Reshaping a nanobody against a DUF721 domain-containing protein

The target is a DUF721 domain-containing protein from a Bacteroidota bacterium: MKKGNQKTLGDAIEEYLKAFRLDGKLAETRAISSWEKLMGPAISKHTKSIYIKNKTLYISFDSAVLRKELSFAKDKIKSMLNKEAGIEVITEVFLS

The starting nanobody, numbered sequentially along its chain, is: EVQLVESGGGLVQAGGSLRLSCVASGIDFEDAILAWYRQPPGNERDWVATILVSLTYYADSVKGRFTVSRDNAKNTLYLQMNSLEPEDTATYYCWDMDEYIWGQGTLVTVSS

The predicted pose of the binder on its target:
Amino acid sequence: MKKGNQKTLGDAIEEYLKAFRLDGKLAETRAISSWEKLMGPAISKHTKSIYIKNKTLYISFDSAVLRKELSFAKDKIKSMLNKEAGIEVITEVFLS
Amino acid sequence: EVQLVESGGGLVQAGGSLRLSCVASGIDFEDAILAWYRQPPGNERDWVATILVSLTYYADSVKGRFTVSRDNAKNTLYLQMNSLEPEDTATYYCWDMDEYIWGQGTLVTVSS
């Protein structure tokens, strides 16, 4: 109740962060950064490139076995990264 | 409803061992990509290990001491922790990429 009557510094910071969270360019950056954070440095080491263009996520790997295992998880990768982004920044996933 | 429940944490002496369990419900466990993370007191959550269908990757700090495994019949992910050090003290979380869900955590305290 006291939060509803008075905006604290914490409330103002949260509102500011929420607005940044919805910025499309920042959201794409959050999605890309989440790949390394969630998959860990070992898998990230095998990721040659990762970027978003026209709502398509492009990821390339230097491990054929890893690429094959992740090729069955494209929808999961998309969902995971969009949740980290806070908005839909990816509609397609292309693995190479 | 998707849920992950970690257990097996506790107090252990340095050099000791613990096995953590993460029981999953509501997911297609056999094909899930699963991970262990840990959050030391007052710090950010750190990646520990990821297990895919045929591949497993470990953080350098735990290689050779920790082993991840899964039992698909029990929908359970395990973390076998050997040669524990005080620096391994943390709340341990399991994570499921399929549903993008975290467990509630289990505390591991390693005393010197």
């Amino acid at each position: 109740m006291k939060k509803g009557n008075q905006k604290t510094l914490g409330d103002a910071i949260e509102e500011y962060l929420k607005a940044f969270r919805l910025d499309g360019k920042l959201a794409e950056t959050r999605a890309i950064s989440s790949w390394e954070k969630l998959m860990g440095p070992a898998i990230s080491k095998h990721t040659k490139s990762i970027y978003i263009k026209n709502k398509t996520l492009y990821i390339s790997f230097d491990s054929a076995v890893l690429r094959k295992e992740l090729s069955f998880a494209k929808d999961k990768i998309k969902s995971m990264l969009n949740k980290e982004a806070g908005i839909e920044v990816i509609t397609e996933v292309f693995l190479s | 409803e998707v849920q992950l429940v970690e257990s097996g944490g506790g107090l252990v002496q340095a050099g000791g061992s613990l096995r953590l369990s993460c029981v999953a419900s509501g997911i297609d466990f056999e094909d899930a990509i699963l991970a262990w993370y840990r959050q030391p007191p007052g710090n950010e959550r750190d990646w520990v290990a990821t297990i895919l269908v045929s591949l497993t990757y470990y953080a350098d700090s735990v290689k050779g001491r920790f082993t991840v495994s899964r039992d698909n019949a029990k929908n359970t992910l395990y973390l076998q922790m050997n040669s524990l050090e005080p620096e391994d003290t943390a709340t341990y979380y399991c994570w499921d990429m399929d549903e993008y869900i975290w467990g509630q955590g289990t505390l591991v305290t390693v005393s010197s």

Every structure and effect described here comes from computer prediction rather than measurement.

The first mutant changes the binder's D to S at position 31 and Y to S at position 57. D31's backbone hydrogen-bonds to target K76, while Y57 rests against target A42, I43 and H46. Is it true that this impairs recognition? True, predicted recognition falls sharply, and the starting design remains the current lead. No reliable bound arrangement emerges, so contacts cannot explain the loss.

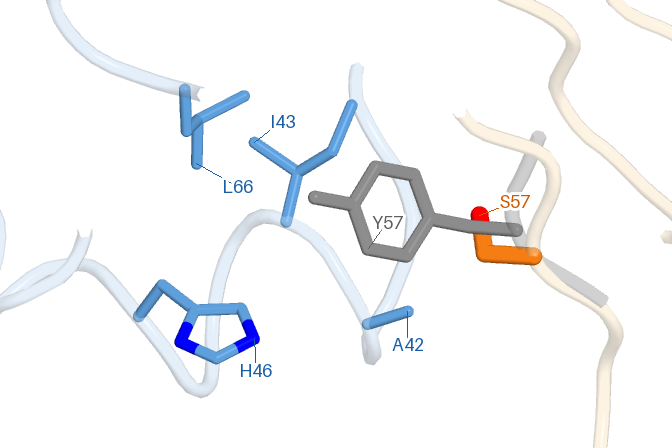
Y to S at position 57, with the old side chain gray, the new one orange, and target A42, I43, H46 and L66 blue. Here and below, any dashes link polar atoms that lie close in one sampled model; the discussion ignores those that don't recur across predictions.

Which way does affinity shift with S to I at position 54 and M to Y at position 97? S54 hydrogen-bonds to target E69 through both backbone and side chain, and M97 touches target M39, K76 and M80. Predicted affinity moves downward. I54 lacks the side-chain bond. Y97 bonds to the backbone of target L38 but leaves K76, and binder W95 loses target L38 and M80. The missing hydroxyl or crowding by the new ring could be responsible.

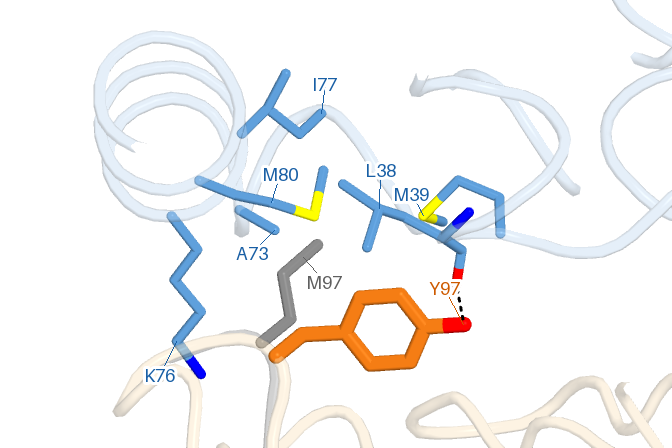
M to Y at position 97, among target L38, M39, K76 and M80.

Now take L to K at position 52, where leucine touches target E69 and L70, and S to F at position 54, where serine bonds to E69. How does this mutant fare against the current lead? It is predicted to fare far worse, with no dependable placement. Lysine might seem suited to a nearby glutamate, but it may sit poorly beside the target's nonpolar L70, and phenylalanine cannot replace serine's hydroxyl.

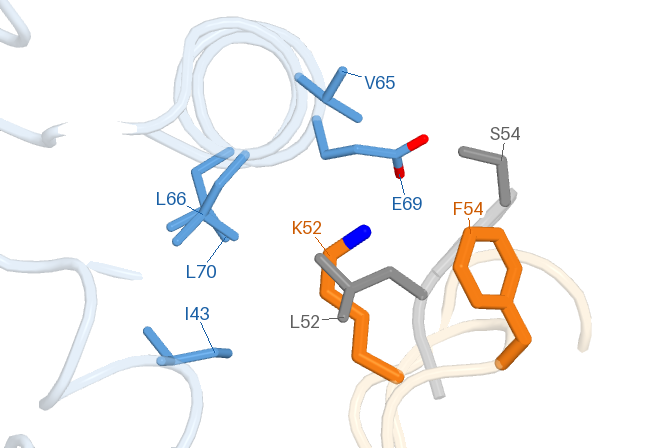
L to K at position 52 and S to F at position 54, near target L66, E69 and L70.

Would you keep, cut or shrug at T to V at position 50 with S to Y at position 54? T50 touches target I43, and S54 bonds twice to target E69. Cut, because predicted binding worsens. V50 still meets I43, while Y54 lies against E69 and retains only the backbone bond. Losing serine's side-chain bond is a plausible cause.

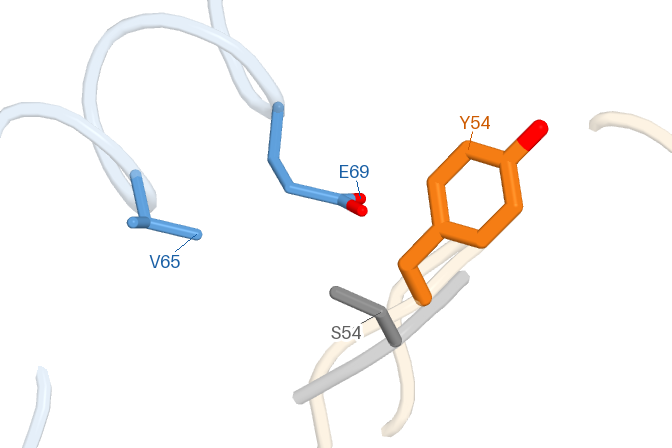
S to Y at position 54, beside target V65 and E69.

Is a mutant with L to I at position 52 and Y to H at position 57 worse at binding than the current lead? L52 meets target E69 and L70, and Y57 covers target A42, I43 and H46. Yes, it is predicted to be much worse. Both substitutions look mild, yet the modelled complex is too uncertain to show what goes missing.

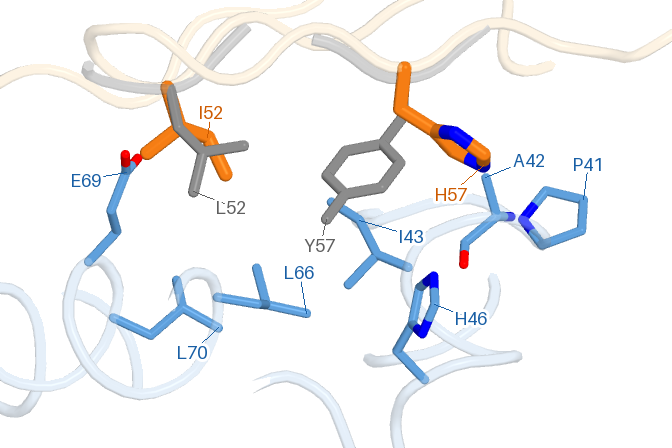
L to I at position 52 and Y to H at position 57, overlaid on the earlier pose near target A42, I43, E69 and L70.

Suppose L goes to Y at position 55 and M to F at position 97. L55 lies against target V65, L66 and E69, and M97 against target M39, K76 and M80. Would recognition suffer? It would, severely, in a prediction that finds no convincing fit. Rigid rings may be hard to accommodate where slimmer side chains sat.

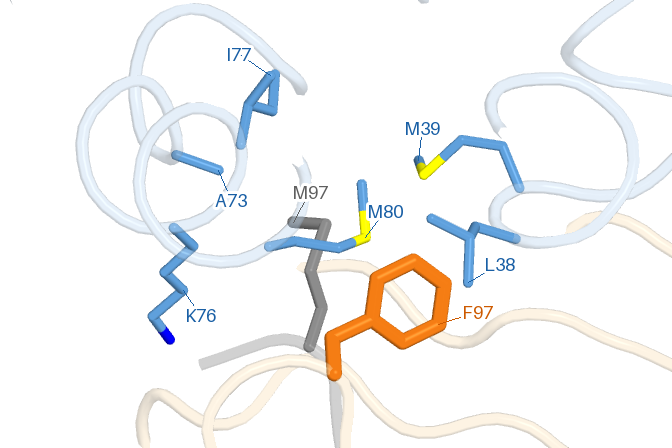
M to F at position 97, among target L38, M39, K76 and M80.

In which direction do L to F at position 52 and D to Q at position 98 move affinity? L52 contacts target E69 and L70, and D98 leans on target K76. Steeply downward is the prediction. The binder has no trustworthy placement, so crowding by the phenylalanine is only a guess.

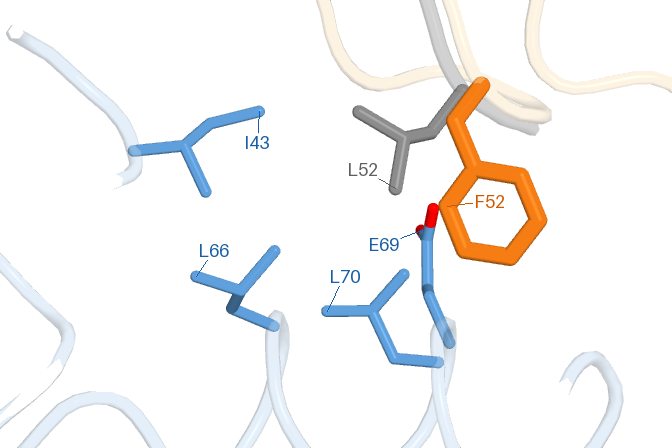
L to F at position 52, overlaid on the earlier pose near target I43, L66, E69 and L70.

How does L to F at position 55 with Y to K at position 57 compare with the current lead? L55 touches target V65, L66 and E69, and Y57 touches target A42, I43 and H46. It fares far worse in prediction, and its docking is unresolved. A charge beside the nonpolar A42 and I43 may be costly, as may extra bulk at position 55.

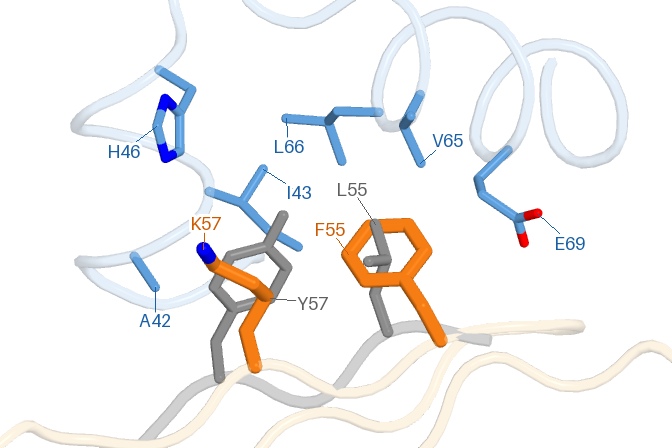
L to F at position 55 and Y to K at position 57, near target A42, I43, V65 and L66.

What is your call on L to Q at position 52, which faces target E69 and L70, plus Y to I at position 57, which faces target A42, I43 and H46? Cut, since computed binding weakens greatly and no clear complex forms. Every mutant replacing L52 has done badly, suggesting that leucine's shape matters, though each carries a second substitution.

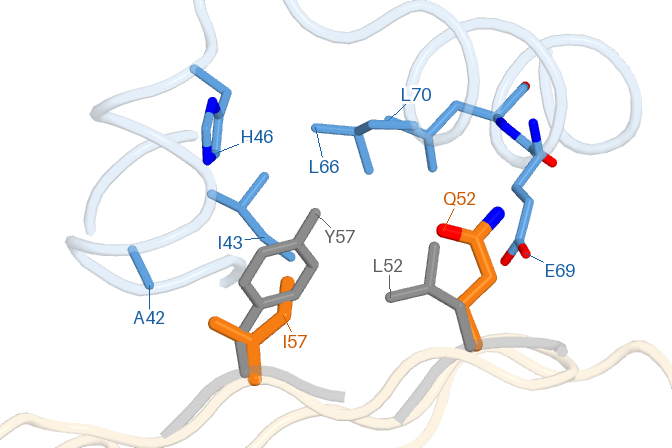
L to Q at position 52 and Y to I at position 57, overlaid on the earlier pose near target A42, I43, E69 and L70.

Does Y to L at position 57 with D to Q at position 98 make a worse binder? Y57 covers target A42, I43 and H46, and D98 touches target K76. No, predicted binding is better, and this becomes the current lead. L57 retains A42 and I43, while Q98 retains K76 and adds a backbone hydrogen bond to target S79. Binder I33 gains target A73 and K76, although T50 leaves target I43 and L55 leaves target V65 and L66. The binder may be settling toward the helix bearing K76, but neither substitution can be credited alone.

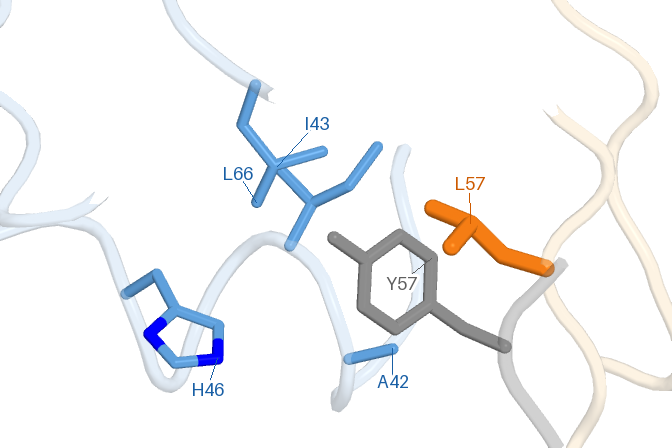
Y to L at position 57, beside target A42, I43, H46 and L66.

Consider D to L at position 31 and Y to R at position 100. D31's backbone bonds to target K76, while Y100 touches target L38, K83 and E84 and hydrogen-bonds to E84. Is it true that recognition is impaired? True, and heavily so in the prediction. Without a credible bound structure, neither substitution can be singled out.

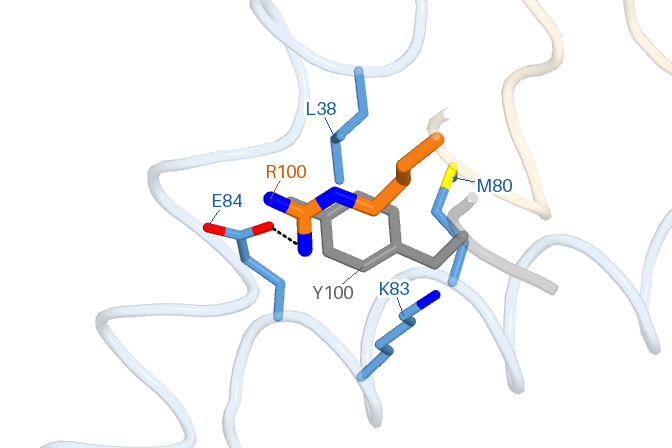
Y to R at position 100, near target L38, M80, K83 and E84.

Where does affinity go with I to M at position 33 and S to Y at position 54? I33 touches target A73 and K76, and S54 bonds twice to target E69. It is expected to drop a long way. M33 trades A73 for target M80, and Y54 gains target F72 but forfeits the side-chain bond. Binder Y37 also loses its bonds to the backbone of target K37 and L38, and binder W47 leaves target G40. The added packing apparently cannot repay these losses.

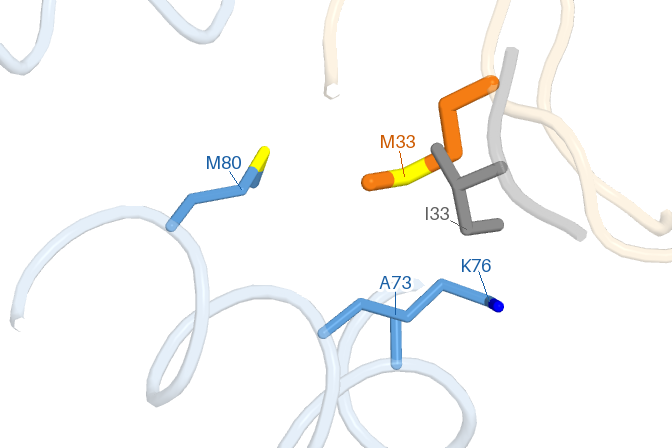
I to M at position 33, beside target A73, K76 and M80.

How does a mutant fare with E to D at position 99 and Y to N at position 100? E99 forms a salt bridge with target K83, and Y100 contacts target L38, K83 and E84. It is predicted to fare much worse, with no settled binding geometry. The shorter aspartate might struggle to reach K83, though the asparagine could also contribute.

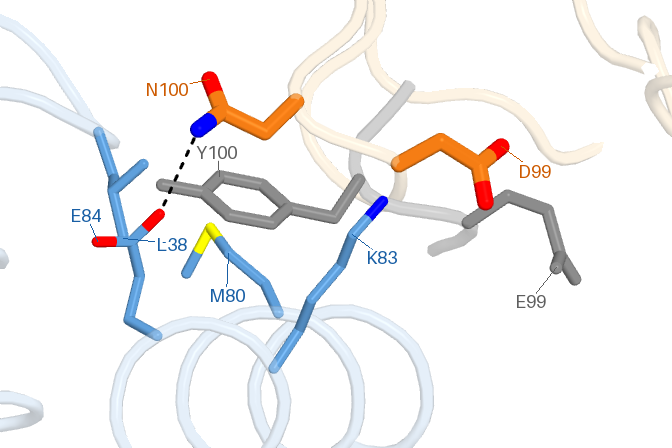
E to D at position 99 and Y to N at position 100, near target L38, K83 and E84.

Would you keep or cut Y to S at position 100, which removes the ring lying against target L38, K83 and E84? Keep, because predicted binding improves, making this the current lead. S100 still hydrogen-bonds to E84. Binder E99 now presses against K83 and binder W102 reaches L38, while M97 loses a contact with target I77. A small hydroxyl side chain seems to preserve the useful bond while letting its neighbors approach.

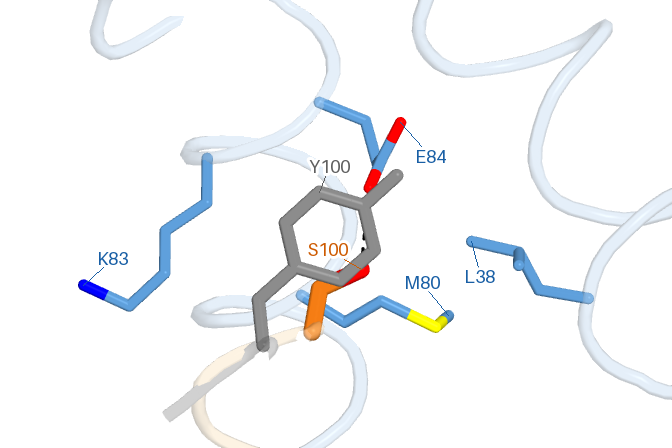
Y to S at position 100, near target L38, M80, K83 and E84.

Is binding worse with L to P at position 55, where leucine now touches only target E69? Yes, it is predicted to be far worse, and the binder cannot be placed with confidence. Proline restricts the backbone and lacks an amide hydrogen, so it may disrupt the CDR2 loop that holds E69.

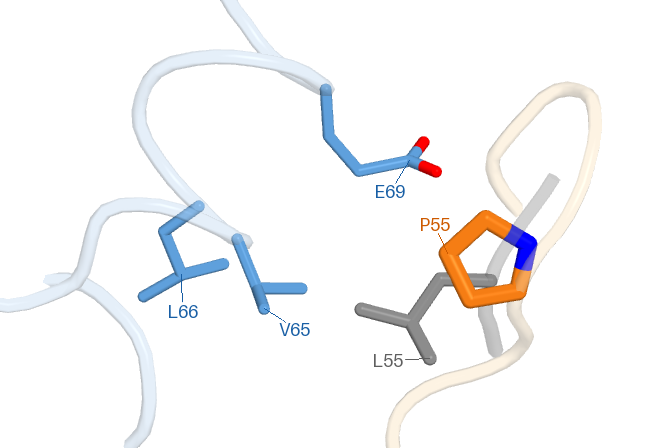
L to P at position 55, overlaid on the earlier pose near target V65, L66 and E69.

Take T to M at position 50 and V to T at position 53. T50 only grazes target M39, while V53 touches target F72 and makes a backbone bond to target E69. Would this impair recognition? No, predicted recognition improves, and both substitutions join the current lead. M50 rests against M39, and T53 preserves both of valine's contacts. Methionine's longer reach plausibly fills a nonpolar gap, although its effect is not isolated.

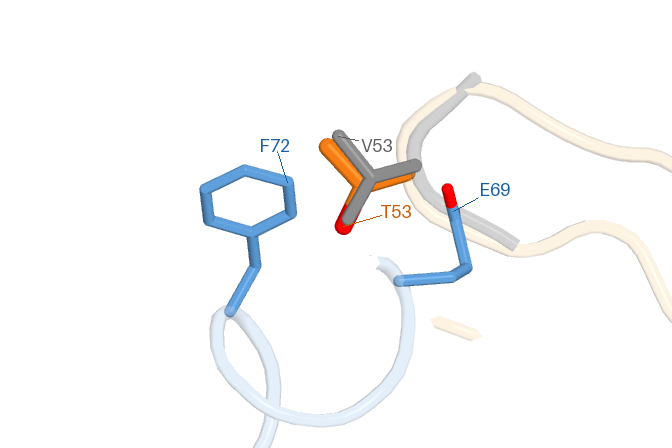
V to T at position 53, beside target E69 and F72.

Which way do L to G at position 55 and Q to D at position 98 push affinity? L55 now both touches target E69 and bonds to it through the backbone, while Q98 meets target K76 and S79. Predicted affinity falls steeply. D98 preserves glutamine's contacts and binder S100 gains target M80, but G55 makes no lasting contact and binder T53 loses target F72. Flexible glycine may loosen the loop.

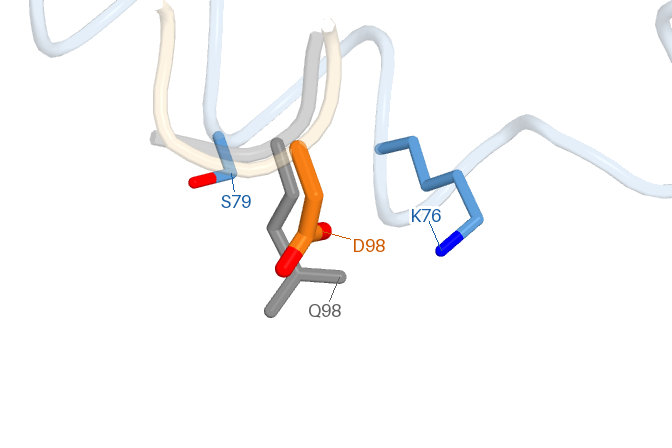
Q to D at position 98, beside target K76 and S79.

How does T to P at position 53 with Q to D at position 98 fare against the current lead? T53 bonds to target E69 and touches F72, and Q98 meets target K76 and S79. It is predicted to fare worse. D98 again holds its contacts, but P53 merely brushes E69, and binder L52 loses E69 too. Proline's inability to donate a backbone hydrogen bond is a likely reason.

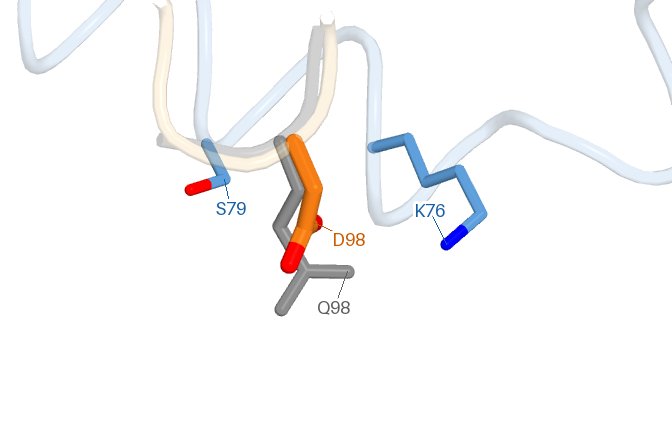
Q to D at position 98, with target K76 and S79.

The best design overall carries T to M at position 50, V to T at position 53, Y to L at position 57, D to Q at position 98 and Y to S at position 100. It is predicted to bind far better than the start, with a confidently modelled interface, and its sequence is: EVQLVESGGGLVQAGGSLRLSCVASGIDFEDAILAWYRQPPGNERDWVAMILTSLTLYADSVKGRFTVSRDNAKNTLYLQMNSLEPEDTATYYCWDMQESIWGQGTLVTVSS

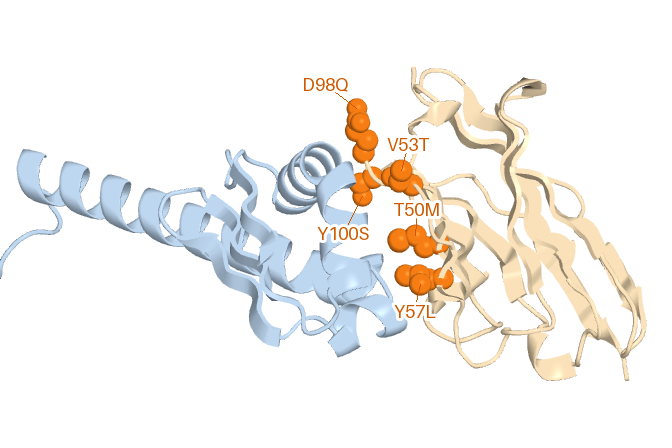
The final complex, with the target pale blue, the binder pale orange and the substituted side chains as orange spheres.

The predictions favor a binder that grips target E69 through the backbone of positions 53 to 55 and a serine hydroxyl at 54, with leucines at 52 and 55. They also favor nonpolar cover for the target's helices: binder W47 and L57 around target A42, flexible methionines at 50 and 97 against target M39, and binder W95 and W102 against target L38, whose backbone bonds to binder Y37. Polar links complete the interface, from the backbones of binder D31 and Q98 to target K76 and S79, from glutamate at 99 to target K83, and from serine at 100 to target E84.

The predictions argue most directly against proline at 55. On the weaker evidence of paired substitutions, they also discourage replacing L52, putting bulky residues at 54, placing rings at 55 or 97, and using proline at 53 or glycine at 55.